Mutations in a nanobody designed against a Lactobacillus helicase C-terminal domain protein

The starting design is a nanobody of 113 residues that sits against a helical stretch of its target, a helicase C-terminal domain protein from Lactobacillus. All structures and binding outcomes here are computed predictions, with no experiment behind them.

Target sequence: MIKQIKQILDMKKPLLIFVPRIKELPAYEEYISSIFKASKIVSVYAGDKDRQAKVASFRKREIDILLTTTILERGVTFKHVQVIVIAADDPIYNTPSLVQIAGRVGRSADDRDGLVLFCYHKYTKSIREAMRQIRMMNR

Starting binder sequence: QVQLQESGGGLVQAGGSLRLSCAASGNPDDTLYVGWYRQAPGKEREFVAAILLSYLTNYADSVKGRFTISRDNAKNTVYLQMNSLKPEDTAVYYCASAGRKYWGQGTQVTVSS

The two are predicted to dock like this:
Amino acid sequence: MIKQIKQILDMKKPLLIFVPRIKELPAYEEYISSIFKASKIVSVYAGDKDRQAKVASFRKREIDILLTTTILERGVTFKHVQVIVIAADDPIYNTPSLVQIAGRVGRSADDRDGLVLFCYHKYTKSIREAMRQIRMMNR
Amino acid sequence: QVQLQESGGGLVQAGGSLRLSCAASGNPDDTLYVGWYRQAPGKEREFVAAILLSYLTNYADSVKGRFTISRDNAKNTVYLQMNSLKPEDTAVYYCASAGRKYWGQGTQVTVSS
Repeated sequence: MIKQIKQILDMKKPLLIFVPRIKELPAYEEYISSIFKASKIVSVYAGDKDRQAKVASFRKREIDILLTTTILERGVTFKHVQVIVIAADDPIYNTPSLVQIAGRVGRSADDRDGLVLFCYHKYTKSIREAMRQIRMMNR
Repeated sequence: QVQLQESGGGLVQAGGSLRLSCAASGNPDDTLYVGWYRQAPGKEREFVAAILLSYLTNYADSVKGRFTISRDNAKNTVYLQMNSLKPEDTAVYYCASAGRKYWGQGTQVTVSS
């Protein structure tokens, strides 16, 4: 995980990191910030009063890493965004949510190298099925 | 409101081992990320190791391969296993949480040659 984050930051591509639970969000932010001290890292959640401003700043590349507990507003696109899901084996994630999260990766005719990384301790049925559906969609 | 209590410091010969404990009490949401720091006499406090939850770890280069951080969630206690100790590891060791808002009192580790 940390190696992949470093590679994405070195390429100066925006990174969207999904974490499973709101109460864990400050701790994940502290962990990643302690390693990537030069990077601008911000967290957002569904009930966040500053959500729209934070997402706008991320789209403008003013934020390097956006940590989120939930799927952001549908219809919002992030050019060249790379996606990491921390604890993808957490029960809060199911196949539809993992597939929807994977769909957040920024793709264009000019950039087909978008990364989706699922980090887990257990290879669950939800992860296996999500990867199967994603492969079928990508042909 | 979090209280942190370190224990397990002492005097040990070079090449020896010690295990430090950081027992946490209070709001568990403020103890998800715990770091160990150390301060030698006349030096600034420096990062040693940190753990998020029970498995996401980070180490200073000077201790990689010698020190291991771990967590017992049932006891809400973070451990620092220190192996192959060197005189340069002599310091007061502190644990901290919640963006270094909460600190323990420290435990002295002295490594003799």

Numbering runs sequentially along each chain and follows no antibody scheme. In the binder's CDR1, Asp29 meets target Lys23, Leu32 meets target Glu24 and Ala27, and Tyr33 lies further along the helix. In CDR2, Leu52 and Leu56 cover target Tyr28 and Tyr31, and Asn58 rests on target Ile35. The backbones of Thr57 and, in CDR3, Gly99 form hydrogen bonds to target Tyr31 and Glu30, respectively. Each step mutates the best binder so far, called the reference.

The first step puts valine in place of Tyr55, which grazes target Tyr28, Ala87 and His121, and aspartate in place of Thr57, whose backbone bonds to target Tyr31. Our model suggests that the pair hinders recognition of the target. The variant cannot be placed reliably, so contacts offer no explanation, and neither mutation can be singled out.

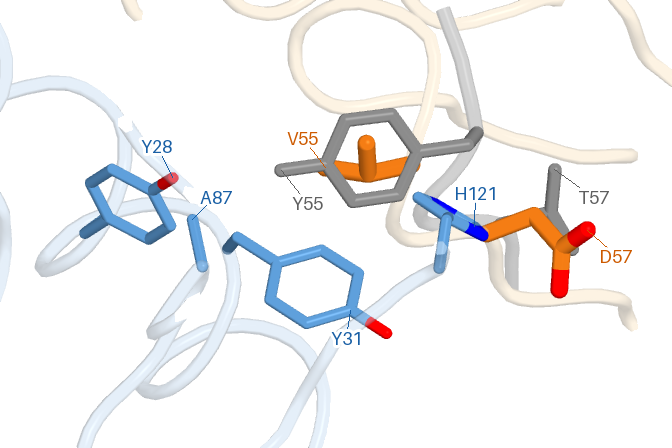
Valine in place of Tyr55 and aspartate in place of Thr57, with old side chains gray, new ones orange, and target Tyr28, Tyr31, Ala87 and His121 blue. These views use one predicted model apiece and draw its polar contacts as dashes; the text follows the consensus of the predictions, so the two can differ.

Next, serine goes in place of both Tyr33 and Gly99. Tyr33 lies against target Ala27, Glu30 and Tyr31 and hydrogen-bonds to Ser34, while the Gly99 backbone bonds to target Glu30. Upon these mutations, the complex is predicted to form less readily. No dependable pose emerges. Loss of the broad aromatic surface is a plausible cause, although either serine could contribute.

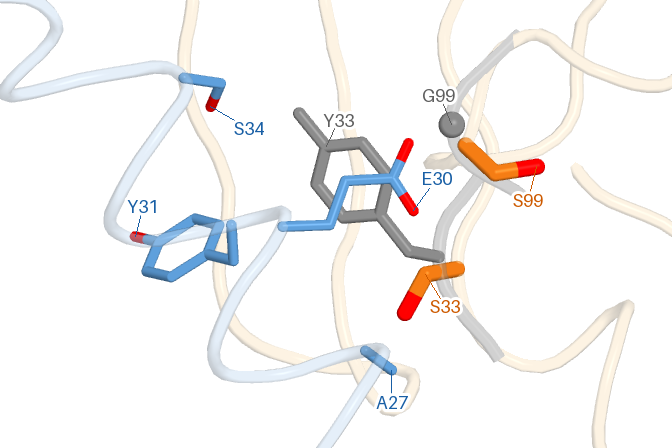
Serine in place of Tyr33 and Gly99, overlaid on the reference pose with target Ala27, Glu30, Tyr31 and Ser34.

The third step has isoleucine in place of Leu53, which lightly touches target Glu24 and Tyr28, and tryptophan in place of Thr57, the backbone partner of target Tyr31. Binding is expected to decrease relative to the reference. The binder's position becomes uncertain, leaving open whether the altered branching or the bulky indole is responsible.

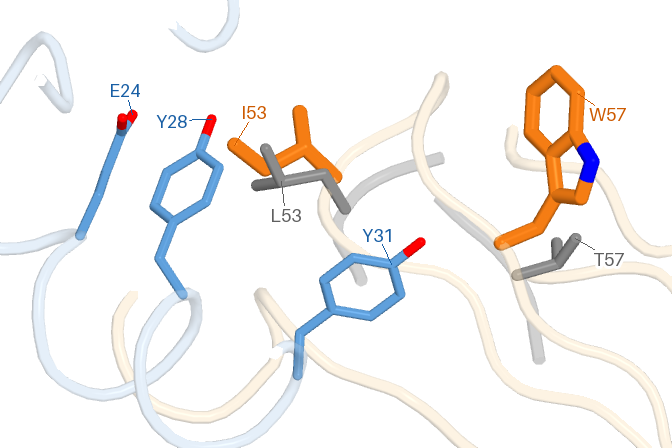
Isoleucine in place of Leu53 and tryptophan in place of Thr57, with target Glu24, Tyr28 and Tyr31.

Aspartate is then tried in place of Leu56, which rests on target Tyr28 and Tyr31. For this variant, the interface is predicted to bind worse, and no arrangement is well supported. A carboxylate beside two aromatic rings probably pays to shed its water while supplying little of leucine's nonpolar contact.

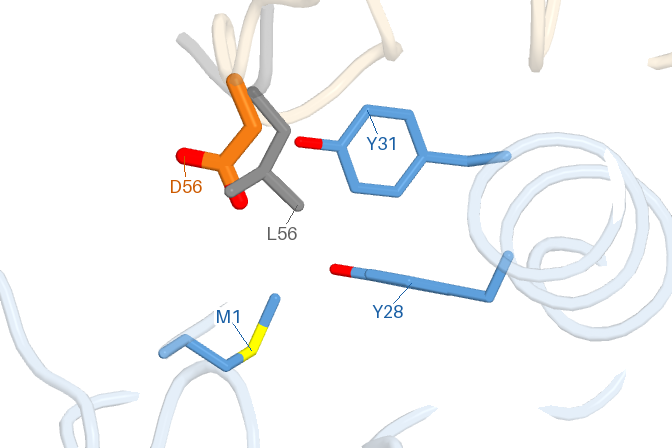
Aspartate in place of Leu56, overlaid on the reference pose with target Met1, Tyr28 and Tyr31.

The fifth step puts tryptophan in place of Tyr55, at the fringe of target Tyr28, Ala87 and His121. Our model suggests that this has little effect on recognition, and the starting design remains the reference. The larger ring reaches target Ile86 and Ala87, but extra contact at this edge appears to be worth little.

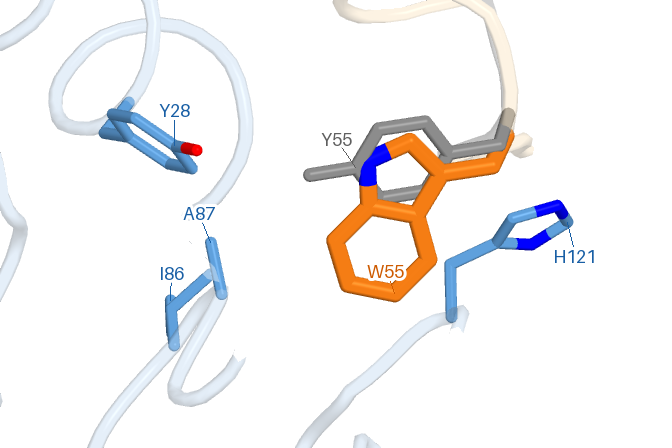
Tryptophan in place of Tyr55, with target Tyr28, Ile86, Ala87 and His121.

Asparagine in place of Tyr33 comes together with isoleucine in place of Leu52. Both old residues contact target Ala27 and Tyr31, with Tyr33 also reaching target Glu30 and Ser34, and Leu52 target Tyr28. Upon this change, the modelled complex forms less readily and has no trustworthy pose. Either a smaller polar residue or a differently branched one could spoil the fit around target Ala27.

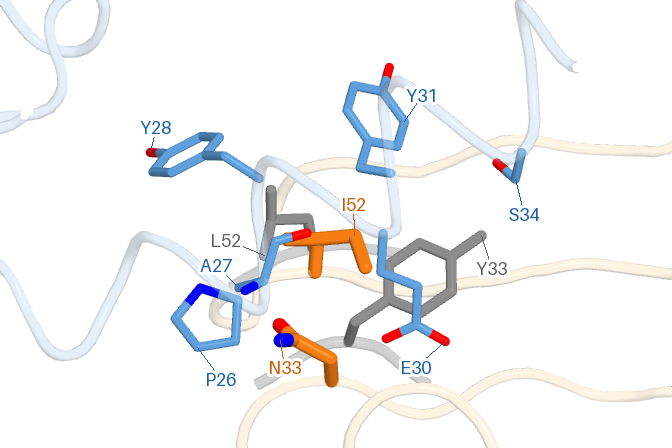
Asparagine in place of Tyr33 and isoleucine in place of Leu52, with target Ala27, Tyr28, Glu30, Tyr31 and Ser34.

The seventh step has asparagine in place of Ser54, which has no persistent target contact, and lysine in place of Gly99, which holds target Glu30 through its backbone. Binding is expected to increase greatly, and this variant becomes the reference. Lys99 keeps the backbone bond, lies along target Pro26 and Glu30, and forms a salt bridge with target Glu29, whereas Asn54 finds no steady partner. A long cationic side chain suits this acidic patch and is the likelier source of the gain, though the mutations are not tested separately.

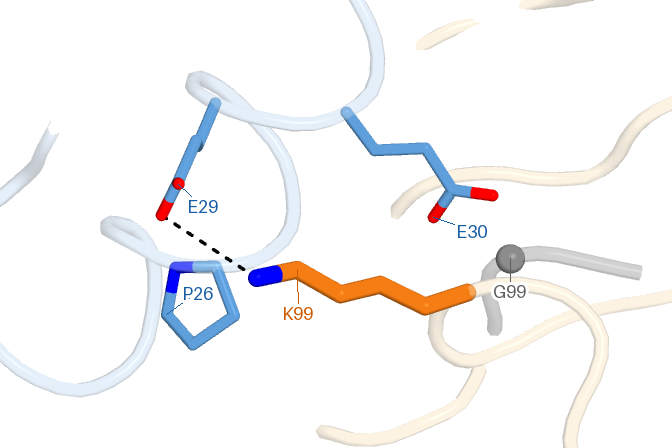
Lysine in place of Gly99, with target Pro26, Glu29 and Glu30.

On this background, glutamate goes in place of Asp29, now salt-bridged to target Lys23, and histidine in place of Tyr33, still engaged with target Ala27, Glu30, Tyr31 and Ser34. Our model suggests that the pair severely hinders recognition. The binder has no reliable placement. Histidine may fail to span the surface that tyrosine covers, or the longer acid may misalign the salt bridge.

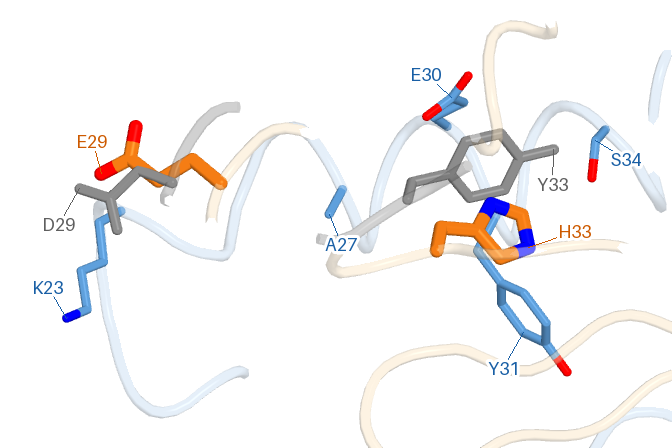
Glutamate in place of Asp29 and histidine in place of Tyr33, with target Lys23, Ala27, Glu30, Tyr31 and Ser34.

The ninth step puts aspartate in place of Asn58, which here hydrogen-bonds to target Ser34 and touches Ile35, and tyrosine in place of Arg100, which skims target Glu30. Upon these mutations, the complex is predicted to form far less readily. Asp58 stays on target Ile35 without the hydrogen bond, and Tyr100 makes no lasting contact. The lost amide may matter, as may making the binder more negative opposite a glutamate-rich helix.

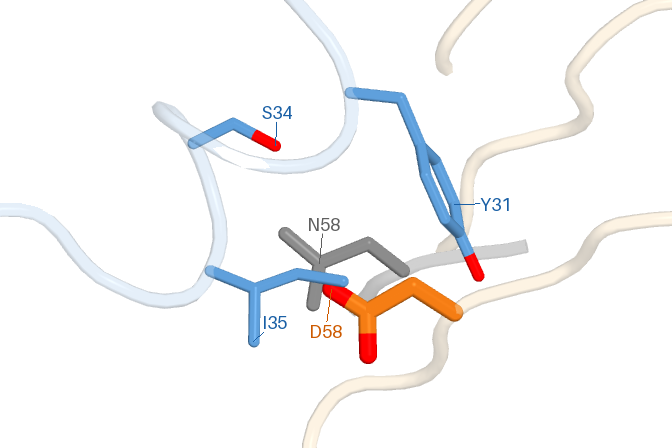
Aspartate in place of Asn58, with target Tyr31, Ser34 and Ile35.

Histidine is next tried in place of Tyr55, which in this reference leans on target His121. Binding is expected to stay about level, and the mutation is not kept. His55 has no steady partner, and gains elsewhere, such as a hydrogen bond from Asn54 to target Tyr28, accompany losses, including that from Tyr33 to target Ser34. These shifts may roughly cancel.

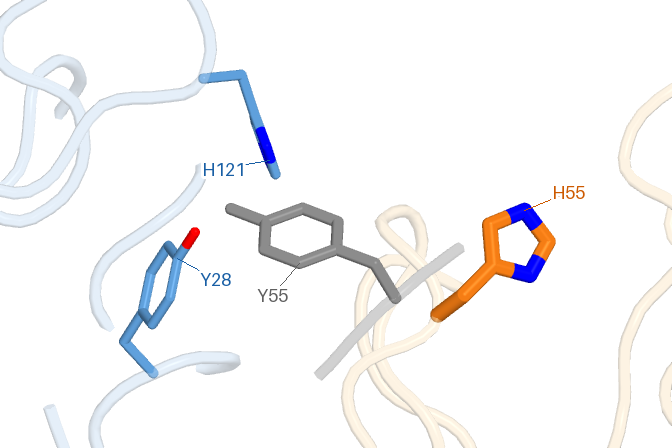
Histidine in place of Tyr55, with target Tyr28 and His121.

The eleventh step puts tyrosine in place of Thr57, whose backbone bonds to target Tyr31. For this variant, the interface is predicted to bind better, and Tyr57 is carried forward. It makes only the same backbone bond, but nearby Tyr55 gains contact with target Ala87 and hydrogen bonds to Asp89 and His121. The benefit seems indirect, perhaps through the way CDR2 settles, as the new ring's own contacts do not explain it.

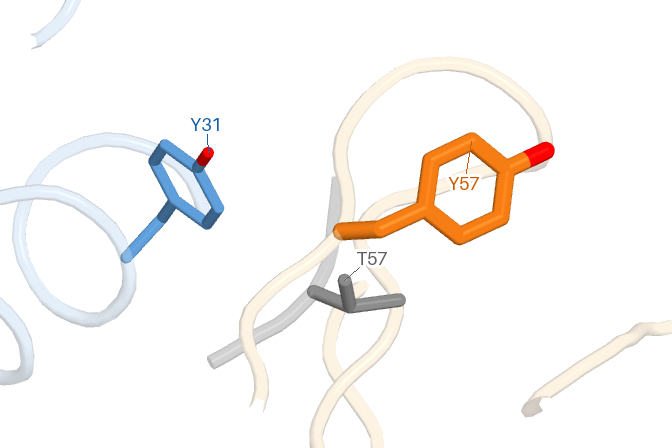
Tyrosine in place of Thr57, with target Tyr31.

Isoleucine then goes in place of Leu32, which touches target Glu24 and Ala27, and tyrosine in place of Asn58, which touches target Ile35. Our model suggests that this strongly hinders recognition. Ile32 keeps the same partners and Tyr58 adds target Tyr31, while Tyr55 loses its newly gained contacts. Extra bulk at position 58 may displace CDR2, although an effect of Ile32 cannot be excluded.

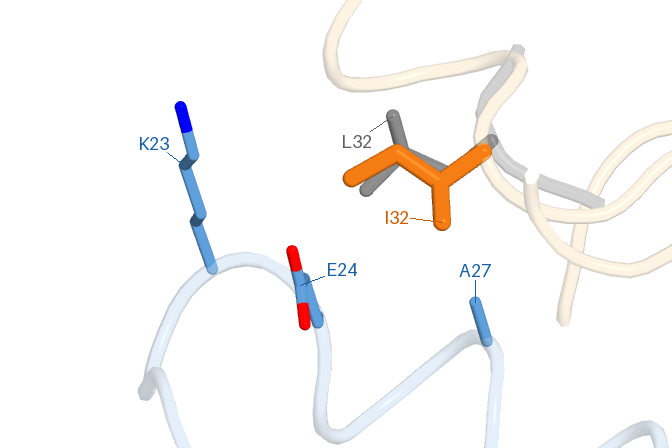
Isoleucine in place of Leu32, with target Lys23, Glu24 and Ala27.

The thirteenth step has isoleucine in place of Val34, a CDR1 residue without persistent target contact. Upon this mutation, the complex is predicted to form less readily. Ile34 also stays off the target, yet other contacts shift: Leu32 leaves target Ala27, and Tyr55 trades target Ala87 and Asp89 for Tyr28. The added methylene may disturb the packing that supports the loops.

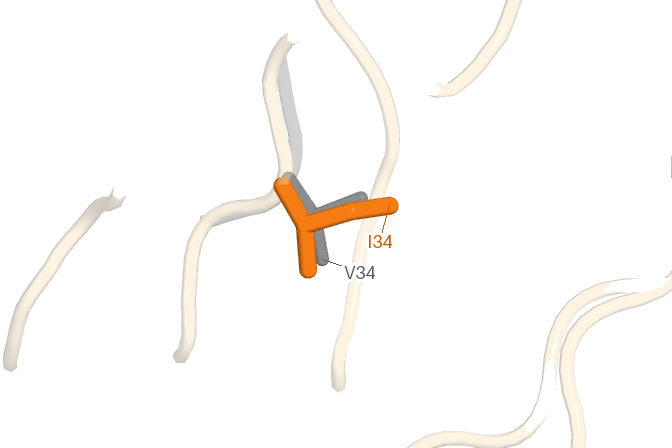
Isoleucine in place of Val34, with no target residue near enough to show.

Threonine in place of Leu32 is combined with phenylalanine in place of Tyr55. The leucine meets target Glu24 and Ala27, and the tyrosine touches target Ala87 and hydrogen-bonds to Asp89 and His121. Binding is expected to fall far below that of the reference. Thr32 only brushes target Ala27, Phe55 retains just target His121, and Leu56 leaves target Met1 and Tyr28. Since position 55 tolerated other rings earlier, the shortened residue 32 is a reasonable suspect, though the lost hydroxyl may also count.

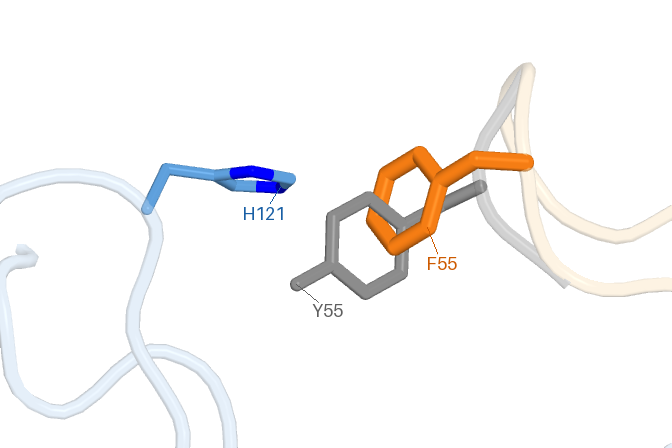
Phenylalanine in place of Tyr55 beside target His121, with the reference binder overlaid on the new pose.

The fifteenth step puts phenylalanine in place of Leu53, in glancing contact with target Glu24 and Tyr28, and glycine in place of Tyr55, engaged with target Ala87, Asp89 and His121. For this variant, the interface is predicted to bind better, and both mutations enter the reference. Phe53 settles against target Glu24 and Tyr28, Asn54 hydrogen-bonds to that tyrosine, and framework Phe47 reaches target Ser34. Gly55 has no steady partner, and Leu32 and Leu56 give up some contacts. The new ring on the helix, possibly helped by glycine's backbone freedom, seems to outweigh these losses.

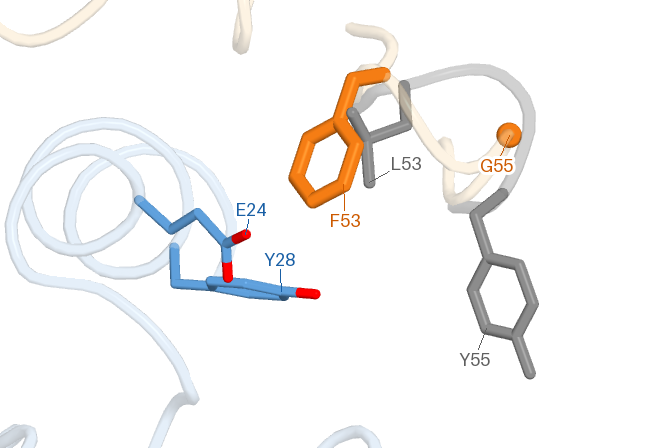
Phenylalanine in place of Leu53 and glycine in place of Tyr55, with target Glu24 and Tyr28 and the earlier binder overlaid on the new pose.

Tyrosine is then tried in place of Leu52, which sits among target Ala27, Tyr28 and Tyr31. Our model suggests that it greatly hinders recognition. No credible pose is found, probably because a space that accommodates leucine cannot take a long, rigid ring with a polar tip.

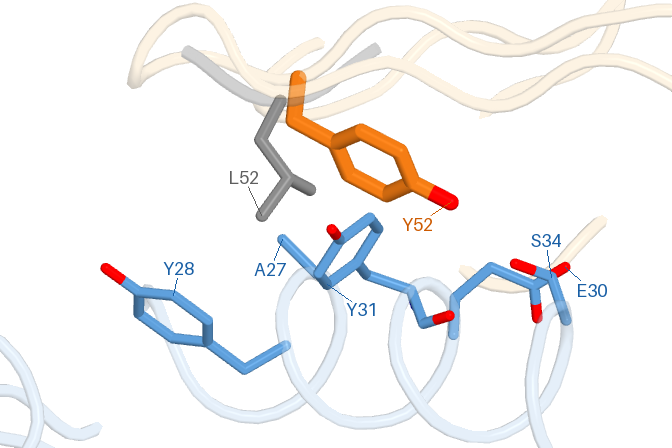
Tyrosine in place of Leu52, with target Ala27, Tyr28, Glu30, Tyr31 and Ser34.

The seventeenth step has phenylalanine in place of Leu56, now on target Tyr31, and isoleucine in place of Ala98, on target Pro26. Upon these mutations, the modelled complex forms less readily. Phe56 adds target Met1 and Tyr28, and Ile98 adds target Ala27, but Leu32 loses target Lys23 and Glu24, and Phe47 loses target Ser34. The larger side chains may prop other parts of the binder away from the helix.

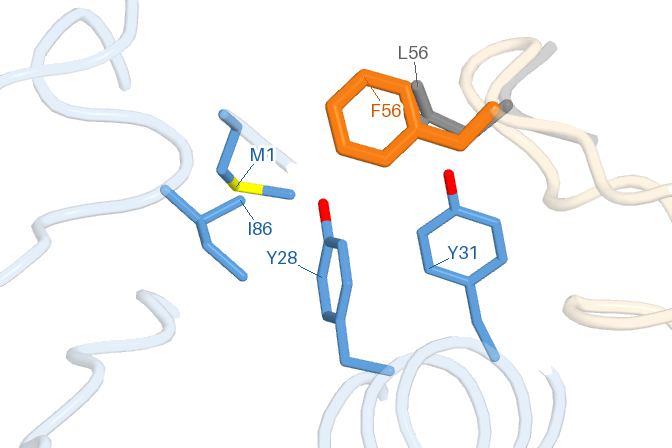
Phenylalanine in place of Leu56, with target Met1, Tyr28, Tyr31 and Ile86.

The best design overall is that of the fifteenth step. It carries Phe53, Asn54, Gly55, Tyr57 and Lys99, has a confidently modelled interface, and is predicted to bind far better than the start.

Final binder sequence: QVQLQESGGGLVQAGGSLRLSCAASGNPDDTLYVGWYRQAPGKEREFVAAILFNGLYNYADSVKGRFTISRDNAKNTVYLQMNSLKPEDTAVYYCASAKRKYWGQGTQVTVSS

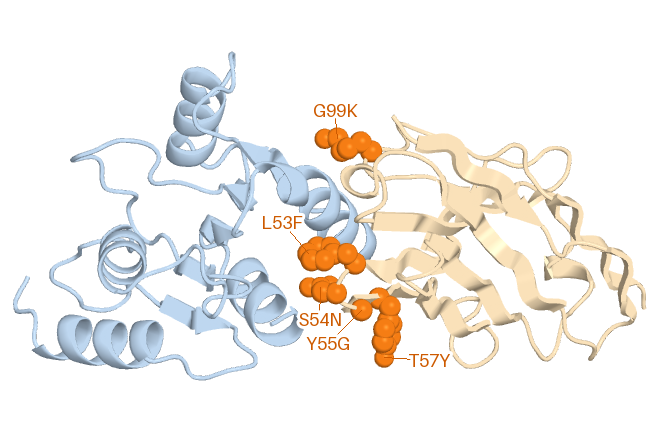
The final complex, with the target pale blue, the binder pale orange, and side chains that differ from the start as orange spheres.

The predictions favor a binder that closely covers target Ala27, Tyr28 and Tyr31, using tyrosine at binder position 33 and leucines at 52 and 56. Beside these, they favor Leu32 and an aromatic ring at 53, the latter tested only with Gly55. Complementary charges flank this core, with Asp29 facing target Lys23 and Lys99, tested only with Asn54, facing target Glu29. The neutral amides of Asn54 and Asn58 suit the hydroxyls of target Tyr28 and Ser34, while the backbones of Tyr57 and Lys99 hold target Tyr31 and Glu30. Position 55 is comparatively permissive, and its contacts beyond the helix appear dispensable.

The predictions disfavor an acid at binder position 56, tyrosine at 52 and isoleucine at 34. On the weaker evidence of paired mutations, they also disfavor shrinking Tyr33, replacing Leu32 or Asn58, adding negative charge to CDR2, and enlarging positions 56 and 98 together. Added contact is favored only where the binder as a whole still fits the helix.